The starting design is an 85-residue minibinder, modelled with its first strand lying alongside a strand of its target, a nuclease from Sphingomonas.

Target sequence: MRSKATIAAALGLTLTLSAAKSDPFAGRVAGPPVQCVDTSTTMSGPVIADKDVIVINAGRRIWRAQVRGQCAGIQPFNTLLIDRWGSQVCRNDRFRVLQQGMSIPGAWCFFDGFVPYDRVKK

Starting binder: MAVYREEVDVYKPTGDLKEPSSKARIILDYDENGKVINVEIFVDKKSYEAMYDTLKPVIDFLTGGQRFRFDYDEKTNIVNVIFLN

Co-folded model of the target and the binder:
Amino acid sequence: MRSKATIAAALGLTLTLSAAKSDPFAGRVAGPPVQCVDTSTTMSGPVIADKDVIVINAGRRIWRAQVRGQCAGIQPFNTLLIDRWGSQVCRNDRFRVLQQGMSIPGAWCFFDGFVPYDRVKK
Amino acid sequence: MAVYREEVDVYKPTGDLKEPSSKARIILDYDENGKVINVEIFVDKKSYEAMYDTLKPVIDFLTGGQRFRFDYDEKTNIVNVIFLN
């Protein structure tokens, strides 16, 4: 009796690999952080892309927002409410998270800079 | 009389990171006592339809529970928030 044949027959696990979650930063290289991003020139404003991941999509470049300290509620599909001070979002600007289906946003959270992720050119 | 204005951007993902997010810009005017006395929302029709159920509770929260209705003008992409009472 060979247990290795049983392992091969259980390759149904490959279905779970094909359902693996997309990495928004795949194929990109991180650059030095900046203090502000001008969202008037981006494809989208800041959105929650994954647990504790907030991005700003500018096409070739995707920014990852840094968050100061602990910020509850950064989960997929939740909404960001951002206090606006012109066309930029900057370090020390405040935001709060509204959970899907809730009517009361969470406590104030603060951006702590932005890291660019650029596509690797060939 | 309004003495202070605040602008709040609301971003809601559309479920696909490759798609643009829904966006609304809320303009609030406050009187000297900190009460909200005027609200306008800049939002295109597609975002308004996608965010309607999100915008209602957000406005309720920001205005301290004042009764209101939305009056959306598709030509200008502006919701005027009409306070009731």
């Amino acid at each position: 009796m060979r247990s290795k044949a049983t392992i091969a027959a259980a390759l149904g696990l490959t279905l779970t690999l094909s359902a693996a979650k997309s990495d928004p930063f795949a194929g990109r290289v991180a650059g030095p952080p900046v203090q502000c991003v001008d969202t008037s020139t981006t494809m989208s404003g800041p959105v929650i892309a994954d647990k504790d991941v907030i991005v700003i999509n500018a096409g070739r470049r995707i920014w990852r927002a840094q968050v100061r300290g602990q910020c509850a509620g950064i989960q997929p599909f939740n909404t960001l409410l951002i206090d606006r001070w012109g066309s930029q979002v900057c370090r020390n600007d405040r935001f709060r998270v509204l959970q899907q289906g809730m009517s009361i946003p969470g406590a104030w959270c603060f951006f702590d800079g932005f890291v660019p992720y650029d596509r690797v050119k060939k | 009389m309004a003495v202070y204005r605040e602008e709040v951007d609301v971003y809601k993902p559309t479920g696909d990171l490759k798609e643009p997010s829904s966006k609304a810009r809320i303009i609030l005017d406050y009187d000297e006592n900190g009460k909200v006395i005027n609200v306008e929302i800049f939002v295109d029709k597609k975002s308004y339809e996608a965010m309607y159920d999100t915008l209602k509770p957000v406005i309720d929260f920001l205005t301290g529970g004042q009764r209101f209705r939305f009056d959306y003008d598709e030509k200008t992409n502006i919701v005027n928030v009409i306070f009731l009472n």

Binder residues Glu7, Asp9 and Tyr11 make backbone hydrogen bonds with target residues Arg84, Ile82 and Leu80, while the binder's first helix rests against the surface nearby. All structures and outcomes here are computed, and none has been confirmed by experiment. Each variant edits the current lead, meaning the best binder so far, and is compared with it.

## Variant 1: Glu7Trp + Val58Asp

Besides its backbone bond, binder Glu7 forms a salt bridge with target Arg84. In the helix, binder Val58 sits against target Leu81.

Consider this pair of edits, which is predicted to worsen binding severely. No reliable pose emerges, so there are no new contacts to inspect. Losing the salt bridge could hurt, as could pushing a charge against leucine. The starting design stays.

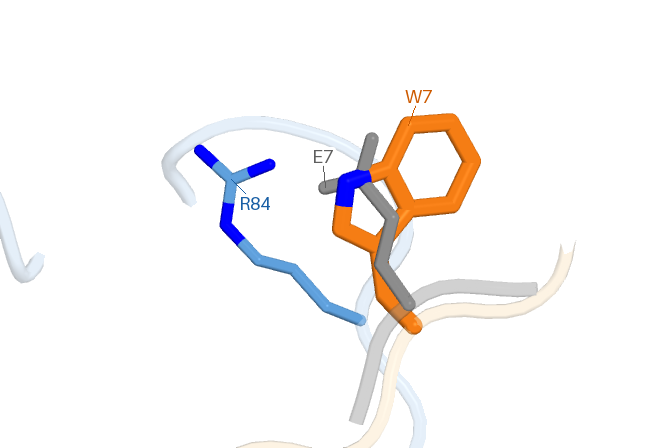
Glu7Trp near target Arg84, with the variant overlaid on the earlier pose, the old side chain gray, the new one orange and the target blue. In every panel, a dashed line is a polar contact in that particular model; the text counts only contacts that most of the models share.

## Variant 2: Pro57Val

Pro57, in the binder's helix, touches Ser103 in a target loop.

With Pro57Val, the prediction is that the binder may well hold on more tightly. Valine keeps that contact and also reaches target Leu98, so extra nonpolar packing is a plausible reason. Removing proline may suit the helix too. This becomes the current lead.

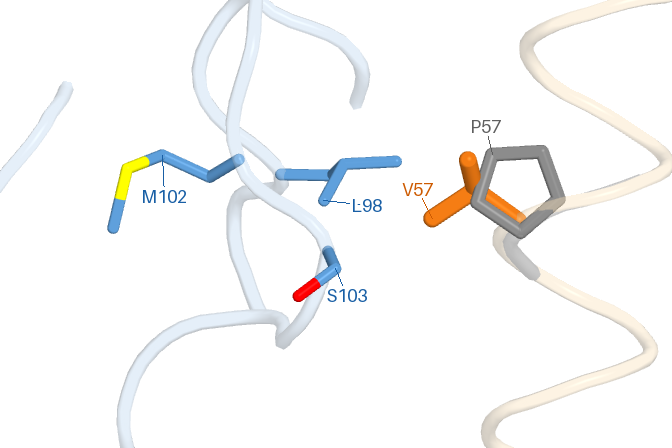
Pro57Val with target Leu98, Met102 and Ser103.

## Variant 3: Val8Ile

Val8, on the binder's first strand, leans on target Leu81.

Here's what Val8Ile does to this binder: it leaves predicted affinity about the same. Isoleucine meets the same leucine, and its extra carbon apparently finds nothing more to do. The current lead is unchanged.

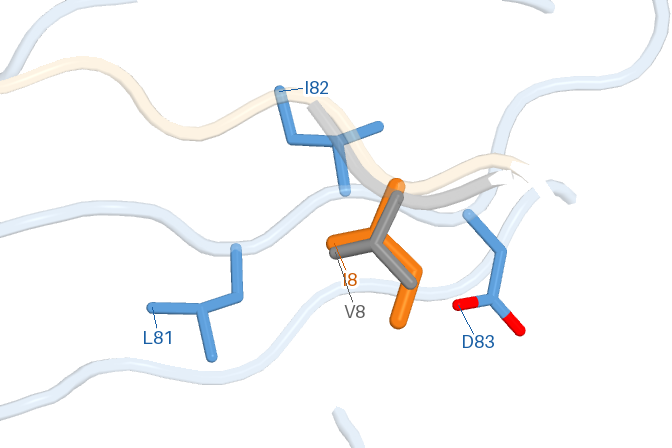
Val8Ile with target Leu81, Ile82 and Asp83.

## Variant 4: Glu6Arg + Val8Ile

Val8Ile returns beside target Leu81, joined by an edit on the same strand. Binder Glu6 has no lasting contact but lies near target Asp83, another negative charge.

As for this combination, predicted binding improves. Ile8 keeps the leucine contact, and Arg6 forms a salt bridge with target Asp83, despite the target's positive Arg94 nearby. Since Val8Ile alone changes little, turning repulsion into attraction at position 6 probably explains the gain. Both edits carry forward.

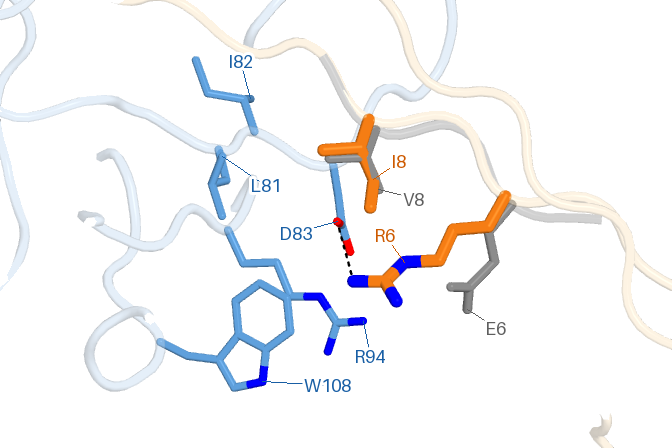
Glu6Arg + Val8Ile with target Leu81, Asp83 and Arg94.

## Variant 5: Phe61Asp

Phe61 extends from the binder's helix to lie against target Arg96, Ile104 and Pro105.

This variant is predicted to bind less strongly than the current lead and is dropped. Asp61 makes a salt bridge with Arg96 and still touches Pro105, but loses Ile104. The patch seems to value a broad nonpolar ring above a charge pair.

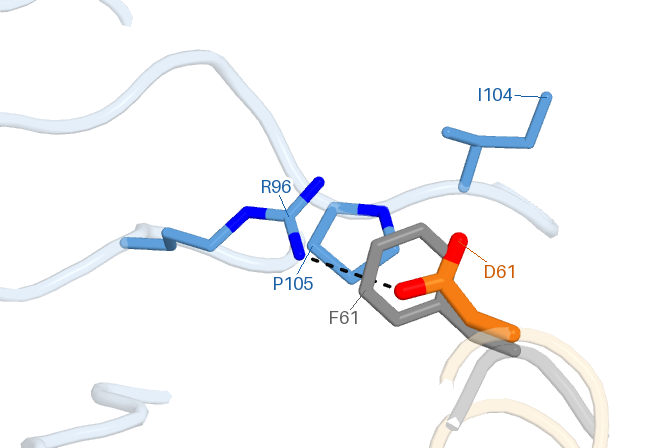
Phe61Asp with target Arg96, Ile104 and Pro105.

## Variant 6: Lys12Leu + Ala50Ser + Asp60Ser

Lys12, on the binder's first strand, touches target Thr79. The binder's helix residues Ala50 and Asp60 have no consistent target partner.

Predicted affinity goes down, so none of the edits is kept. Leu12 only grazes target Phe77 and Thr79, and neither serine engages the target. The binder's loop gains contacts through Leu17 and loses one through Ser21. Weaker strand packing or a less stable helix could be responsible.

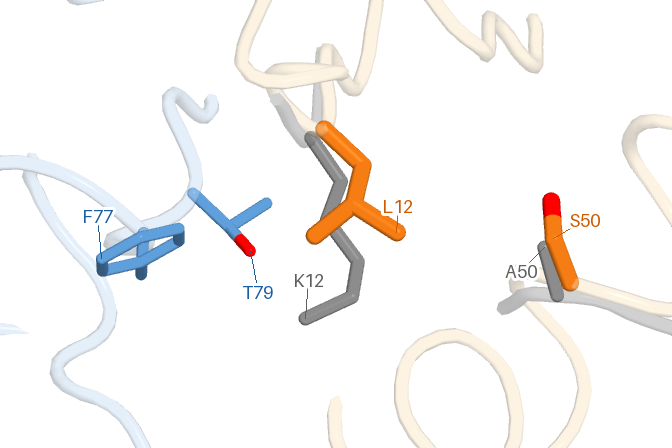
Lys12Leu + Ala50Ser with target Phe77 and Thr79.

## Variant 7: Pro13Leu + Val58Phe

Pro13, late in the binder's first strand, nestles against target Val47, Phe77 and Asn78. Binder Val58 touches target Leu81.

Taken together, these edits tend to worsen modelled binding, and the current lead stands. Leu13 retains only Val47, while Phe58 meets target Leu81 and Pro105. Lost strand packing or an awkwardly large ring might be the cost, but the two cannot be separated here.

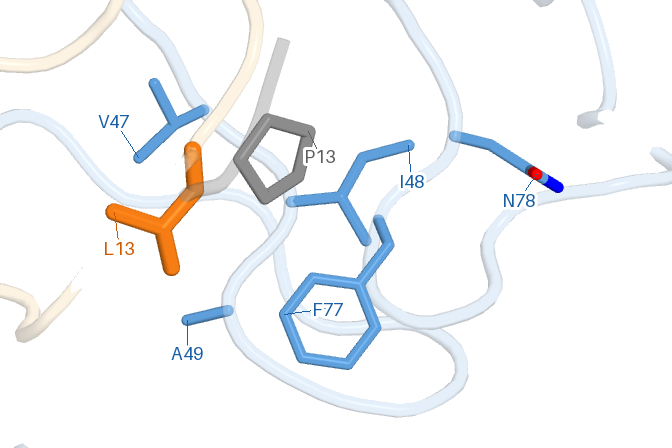
Pro13Leu with target Val47, Phe77 and Asn78.

## Variant 8: Tyr11Ile + Pro13Leu + Leu17Pro

Binder Tyr11 lies against target Gly45, Pro46 and Ile82, and binder Pro13 against target Val47, Phe77 and Asn78. Leu17, in the binder's loop, has no stable contact in the current lead.

With these edits, the binder may well bind more avidly, according to the prediction, and its pose shifts. Ile11 now meets target Thr42, Met43 and Val47, keeping its backbone bond to Leu80. Leu13 touches target Val47, Ala49 and Leu80 and makes backbone bonds with Phe77 and Asn78. Pro17 rests on target Ile48, and binder Thr14 gains a backbone bond to target Val47.

Unlike proline, leucine has a backbone NH to donate, which may help extend the pairing. Yet Pro13Leu makes no such bonds in variant 7, so the gain seems to depend on the combination. All three edits enter the current lead.

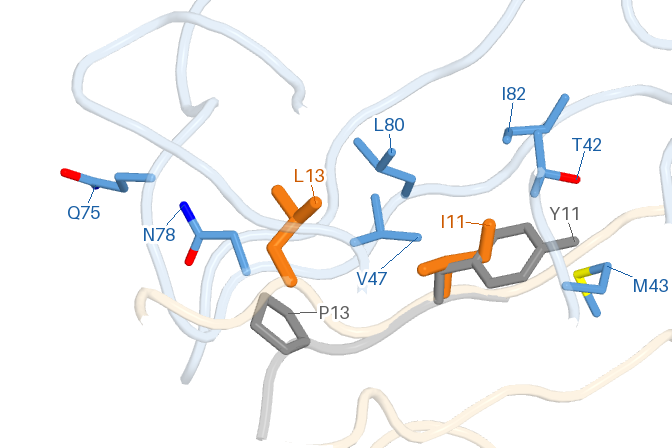
Tyr11Ile + Pro13Leu with target Thr42, Met43, Val47, Asn78 and Leu80.

## Variant 9: Ile11Val + Thr14Ile

Binder Ile11 covers target Thr42, Met43 and Val47, while binder Thr14 pairs with the backbone of target Val47 and Ala49.

What these edits do is lower predicted affinity, and they are set aside. Val11 keeps its backbone bond, but its side chain reaches only Val47, and Ile14 has no dependable contact. Binder Glu7 also loses its salt bridge to target Arg84, suggesting a looser fit along the strand.

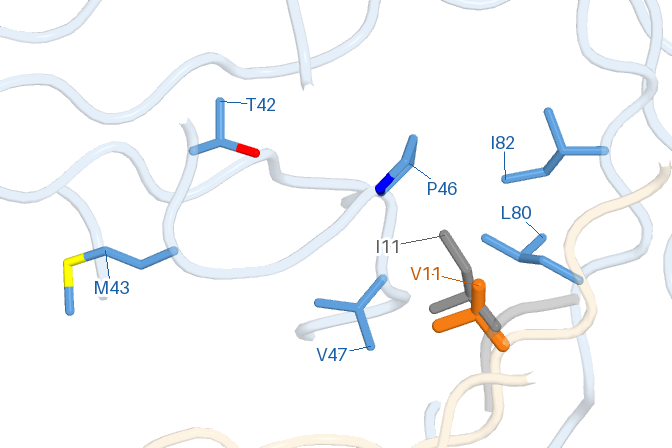
Ile11Val with target Thr42, Met43 and Val47.

## Variant 10: Ile11Leu + Leu13Val + Pro17Glu

Binder Ile11 and Leu13 share target Val47 among their contacts, and binder Pro17 touches target Ile48.

In this case, computed binding suffers, so the current lead remains. Leu11 trades target Thr42 for Ile82, Val13 adds packing against target Pro76 and Asn78, and Glu17 still meets Ile48. Binder Lys23 loses its hydrogen bond to target Gly45. The contacts do not clearly explain the decline, though a charged, more flexible loop residue may suit Ile48 poorly.

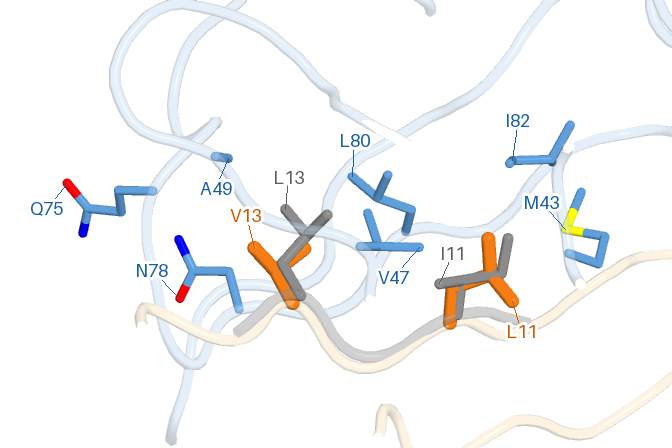
Ile11Leu + Leu13Val with target Met43, Val47, Ala49, Asn78 and Ile82.

## Variant 11: Leu13Tyr + Lys23His + Met51Arg

Binder Leu13 supplies packing around target Val47 as well as backbone bonds. Lys23, on the binder's second strand, hydrogen bonds to the backbone of target Met43 and Gly45. Met51, in the binder's helix, just brushes target Thr79.

The variant is expected to bind more weakly than the current lead and is not kept. Tyr13 loses the backbone bonds and only skims target Ile48 and Phe77, while His23 and Arg51 find no regular partner. Tyrosine may be too bulky here, and histidine may lack lysine's reach.

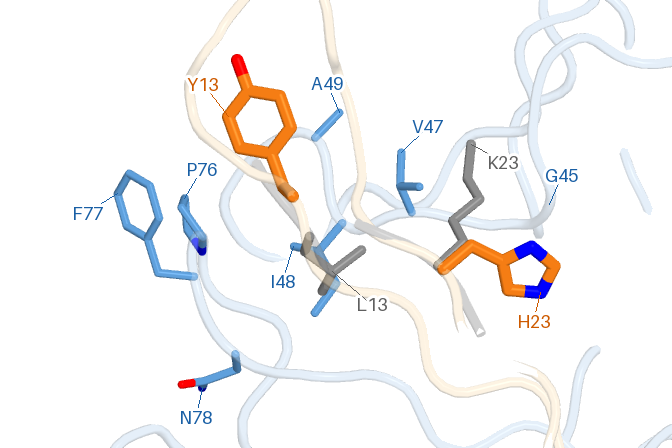
Leu13Tyr + Lys23His with target Gly45, Val47, Ile48 and Phe77.

## Variant 12: Val10Tyr + Ala24Tyr

Val10, midway along the binder's first strand, sits on target Leu81. Ala24, on its second strand, lightly touches target Met43.

Predicted affinity falls sharply, and both edits are discarded. Tyr10 keeps Leu81 and adds a hydrogen bond to target Thr79, while Tyr24 makes no lasting contact. Binder Glu7, Asp9 and Ile11 each lose some packing. The large rings may disturb the fit or the binder's fold, but the contacts alone do not explain so large a drop.

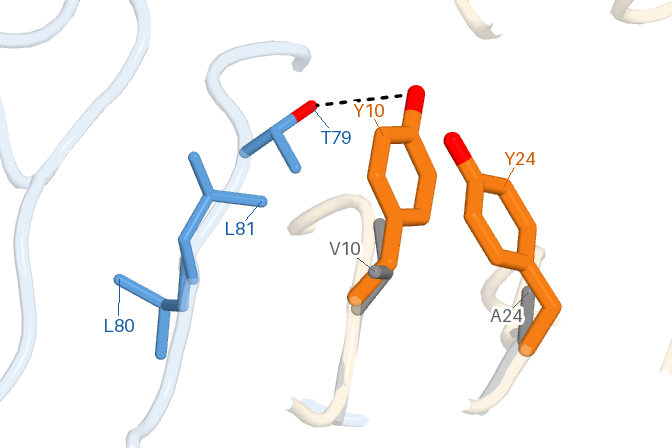
Val10Tyr + Ala24Tyr with target Thr79, Leu80 and Leu81.

## Variant 13: Leu13Pro + Ser21Pro + Val57Thr

Binder Leu13 touches target Val47, Ala49 and Leu80, and Ser21 in the binder's loop hydrogen bonds to Val47's backbone. Binder Val57 meets target Leu98 and Ser103.

Consider these three together, which tend to leave predicted binding about where it is. Pro13 gives up its backbone bonds but lies against target Val47 and Phe77, Pro21 meets target Ser44 and Val47, and Thr57 keeps valine's partners. Binder Ile11 moves from target Thr42 and Met43 to Gly45 and Pro46. New packing may offset the losses. The current lead stays.

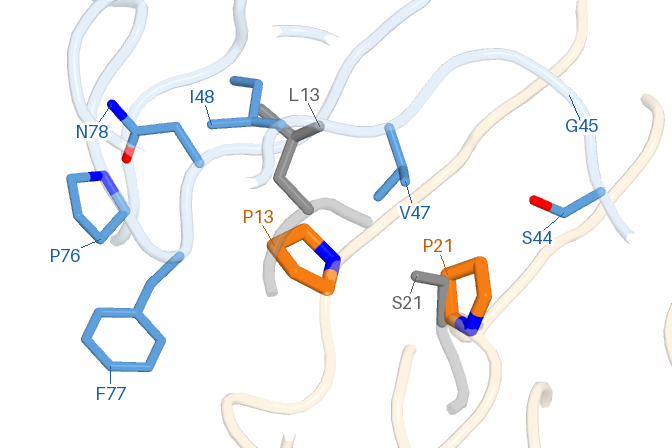
Leu13Pro + Ser21Pro with target Ser44, Val47 and Phe77.

## Variant 14: Arg6Phe + Lys12Leu + Lys23Ala

Binder Arg6 pairs with target Asp83, binder Lys12 now leans on target Phe77, and binder Lys23 bonds to target Met43 and Gly45.

With these edits, the modelled binder may well hold on less tightly, so they are dropped. Phe6 touches target Asp83 and Trp85 but cannot form a salt bridge. Leu12 keeps Phe77, and Ala23 loses hold of the target. The missing polar interactions are a likely cost.

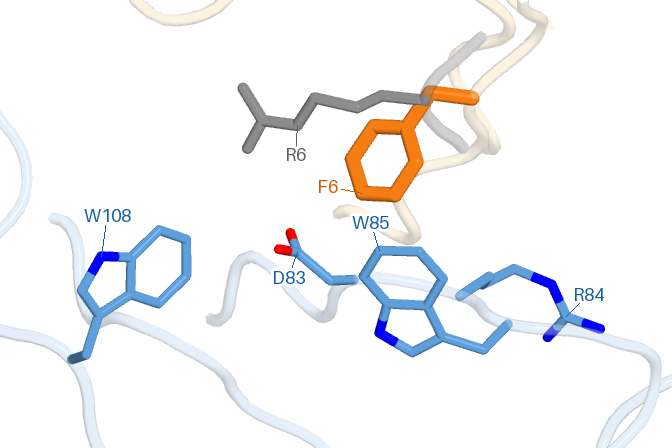
Arg6Phe with target Asp83 and Trp85.

## Variant 15: Thr54Ile

Thr54, in the binder's helix, rests against target Thr79.

Here's what Thr54Ile does: it keeps computed affinity roughly unchanged. Isoleucine touches the same threonine and finds no new partner, suggesting little reward for a greasier side chain. The edit is not adopted.

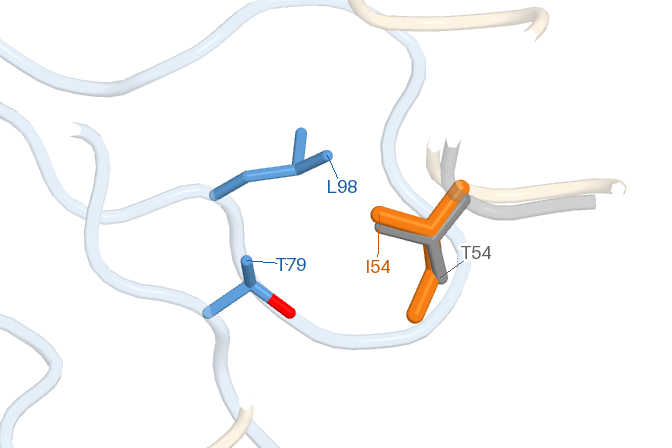
Thr54Ile with target Thr79 and Leu98.

## Variant 16: Thr14Pro

Thr14, on the binder's first strand, makes backbone hydrogen bonds with target Val47 and Ala49.

When it comes to Thr14Pro, predicted binding suffers, and threonine stays. Pro14 touches target Ile48, but the backbone bonds are gone. Proline's missing NH is a plausible cause, although the same bonds vanish with isoleucine in variant 9, so local shape may matter too.

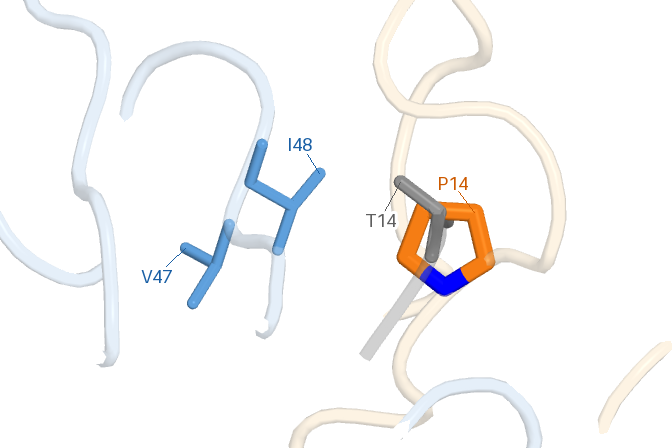
Thr14Pro with target Val47 and Ile48.

## What this target wants

The best design overall is variant 8, carrying Glu6Arg + Val8Ile + Tyr11Ile + Pro13Leu + Leu17Pro + Pro57Val. It is predicted to bind far better than the starting design, with a confidently modelled interface.

Final binder: MAVYRREIDVIKLTGDPKEPSSKARIILDYDENGKVINVEIFVDKKSYEAMYDTLKVVIDFLTGGQRFRFDYDEKTNIVNVIFLN

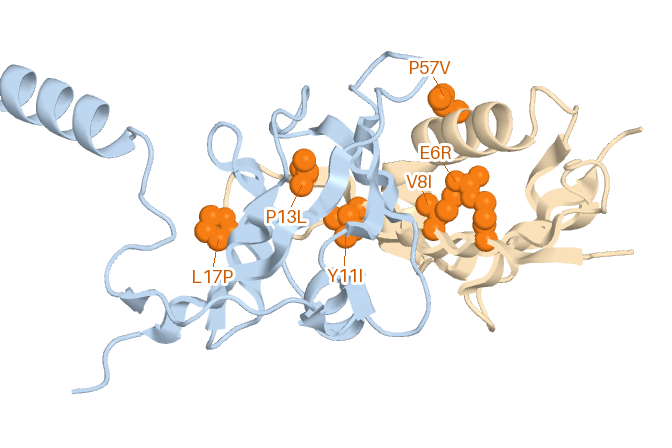
The final complex, with the target pale blue, the binder pale orange and side chains that differ from the start as orange spheres.

The predictions favor a binder whose first strand pairs extensively with the target's backbone, through positions 7, 9, 11, 13 and 14. Around that pairing they favor moderately sized nonpolar side chains: valine or isoleucine at 8, and valines at 10 and 58, all against target Leu81. Binder Ile11, Leu13 and Pro17 are favored as a set, covering the target from Thr42 to Ala49.

In the helix, they prefer a valine-shaped residue at 57 that reaches target Leu98, and phenylalanine over aspartate at 61, while position 54 accepts threonine or isoleucine. Arginine at 6 appears to suit target Asp83. Binder Glu7 and Lys23 also look worth keeping, though neither is edited alone.

The predictions discourage acidic residues on nonpolar patches and proline at 14. Variants with new aromatic rings at 6, 7, 10, 13, 24 or 58 also fare worse, but each carries several edits, so that warning is tentative for any single position.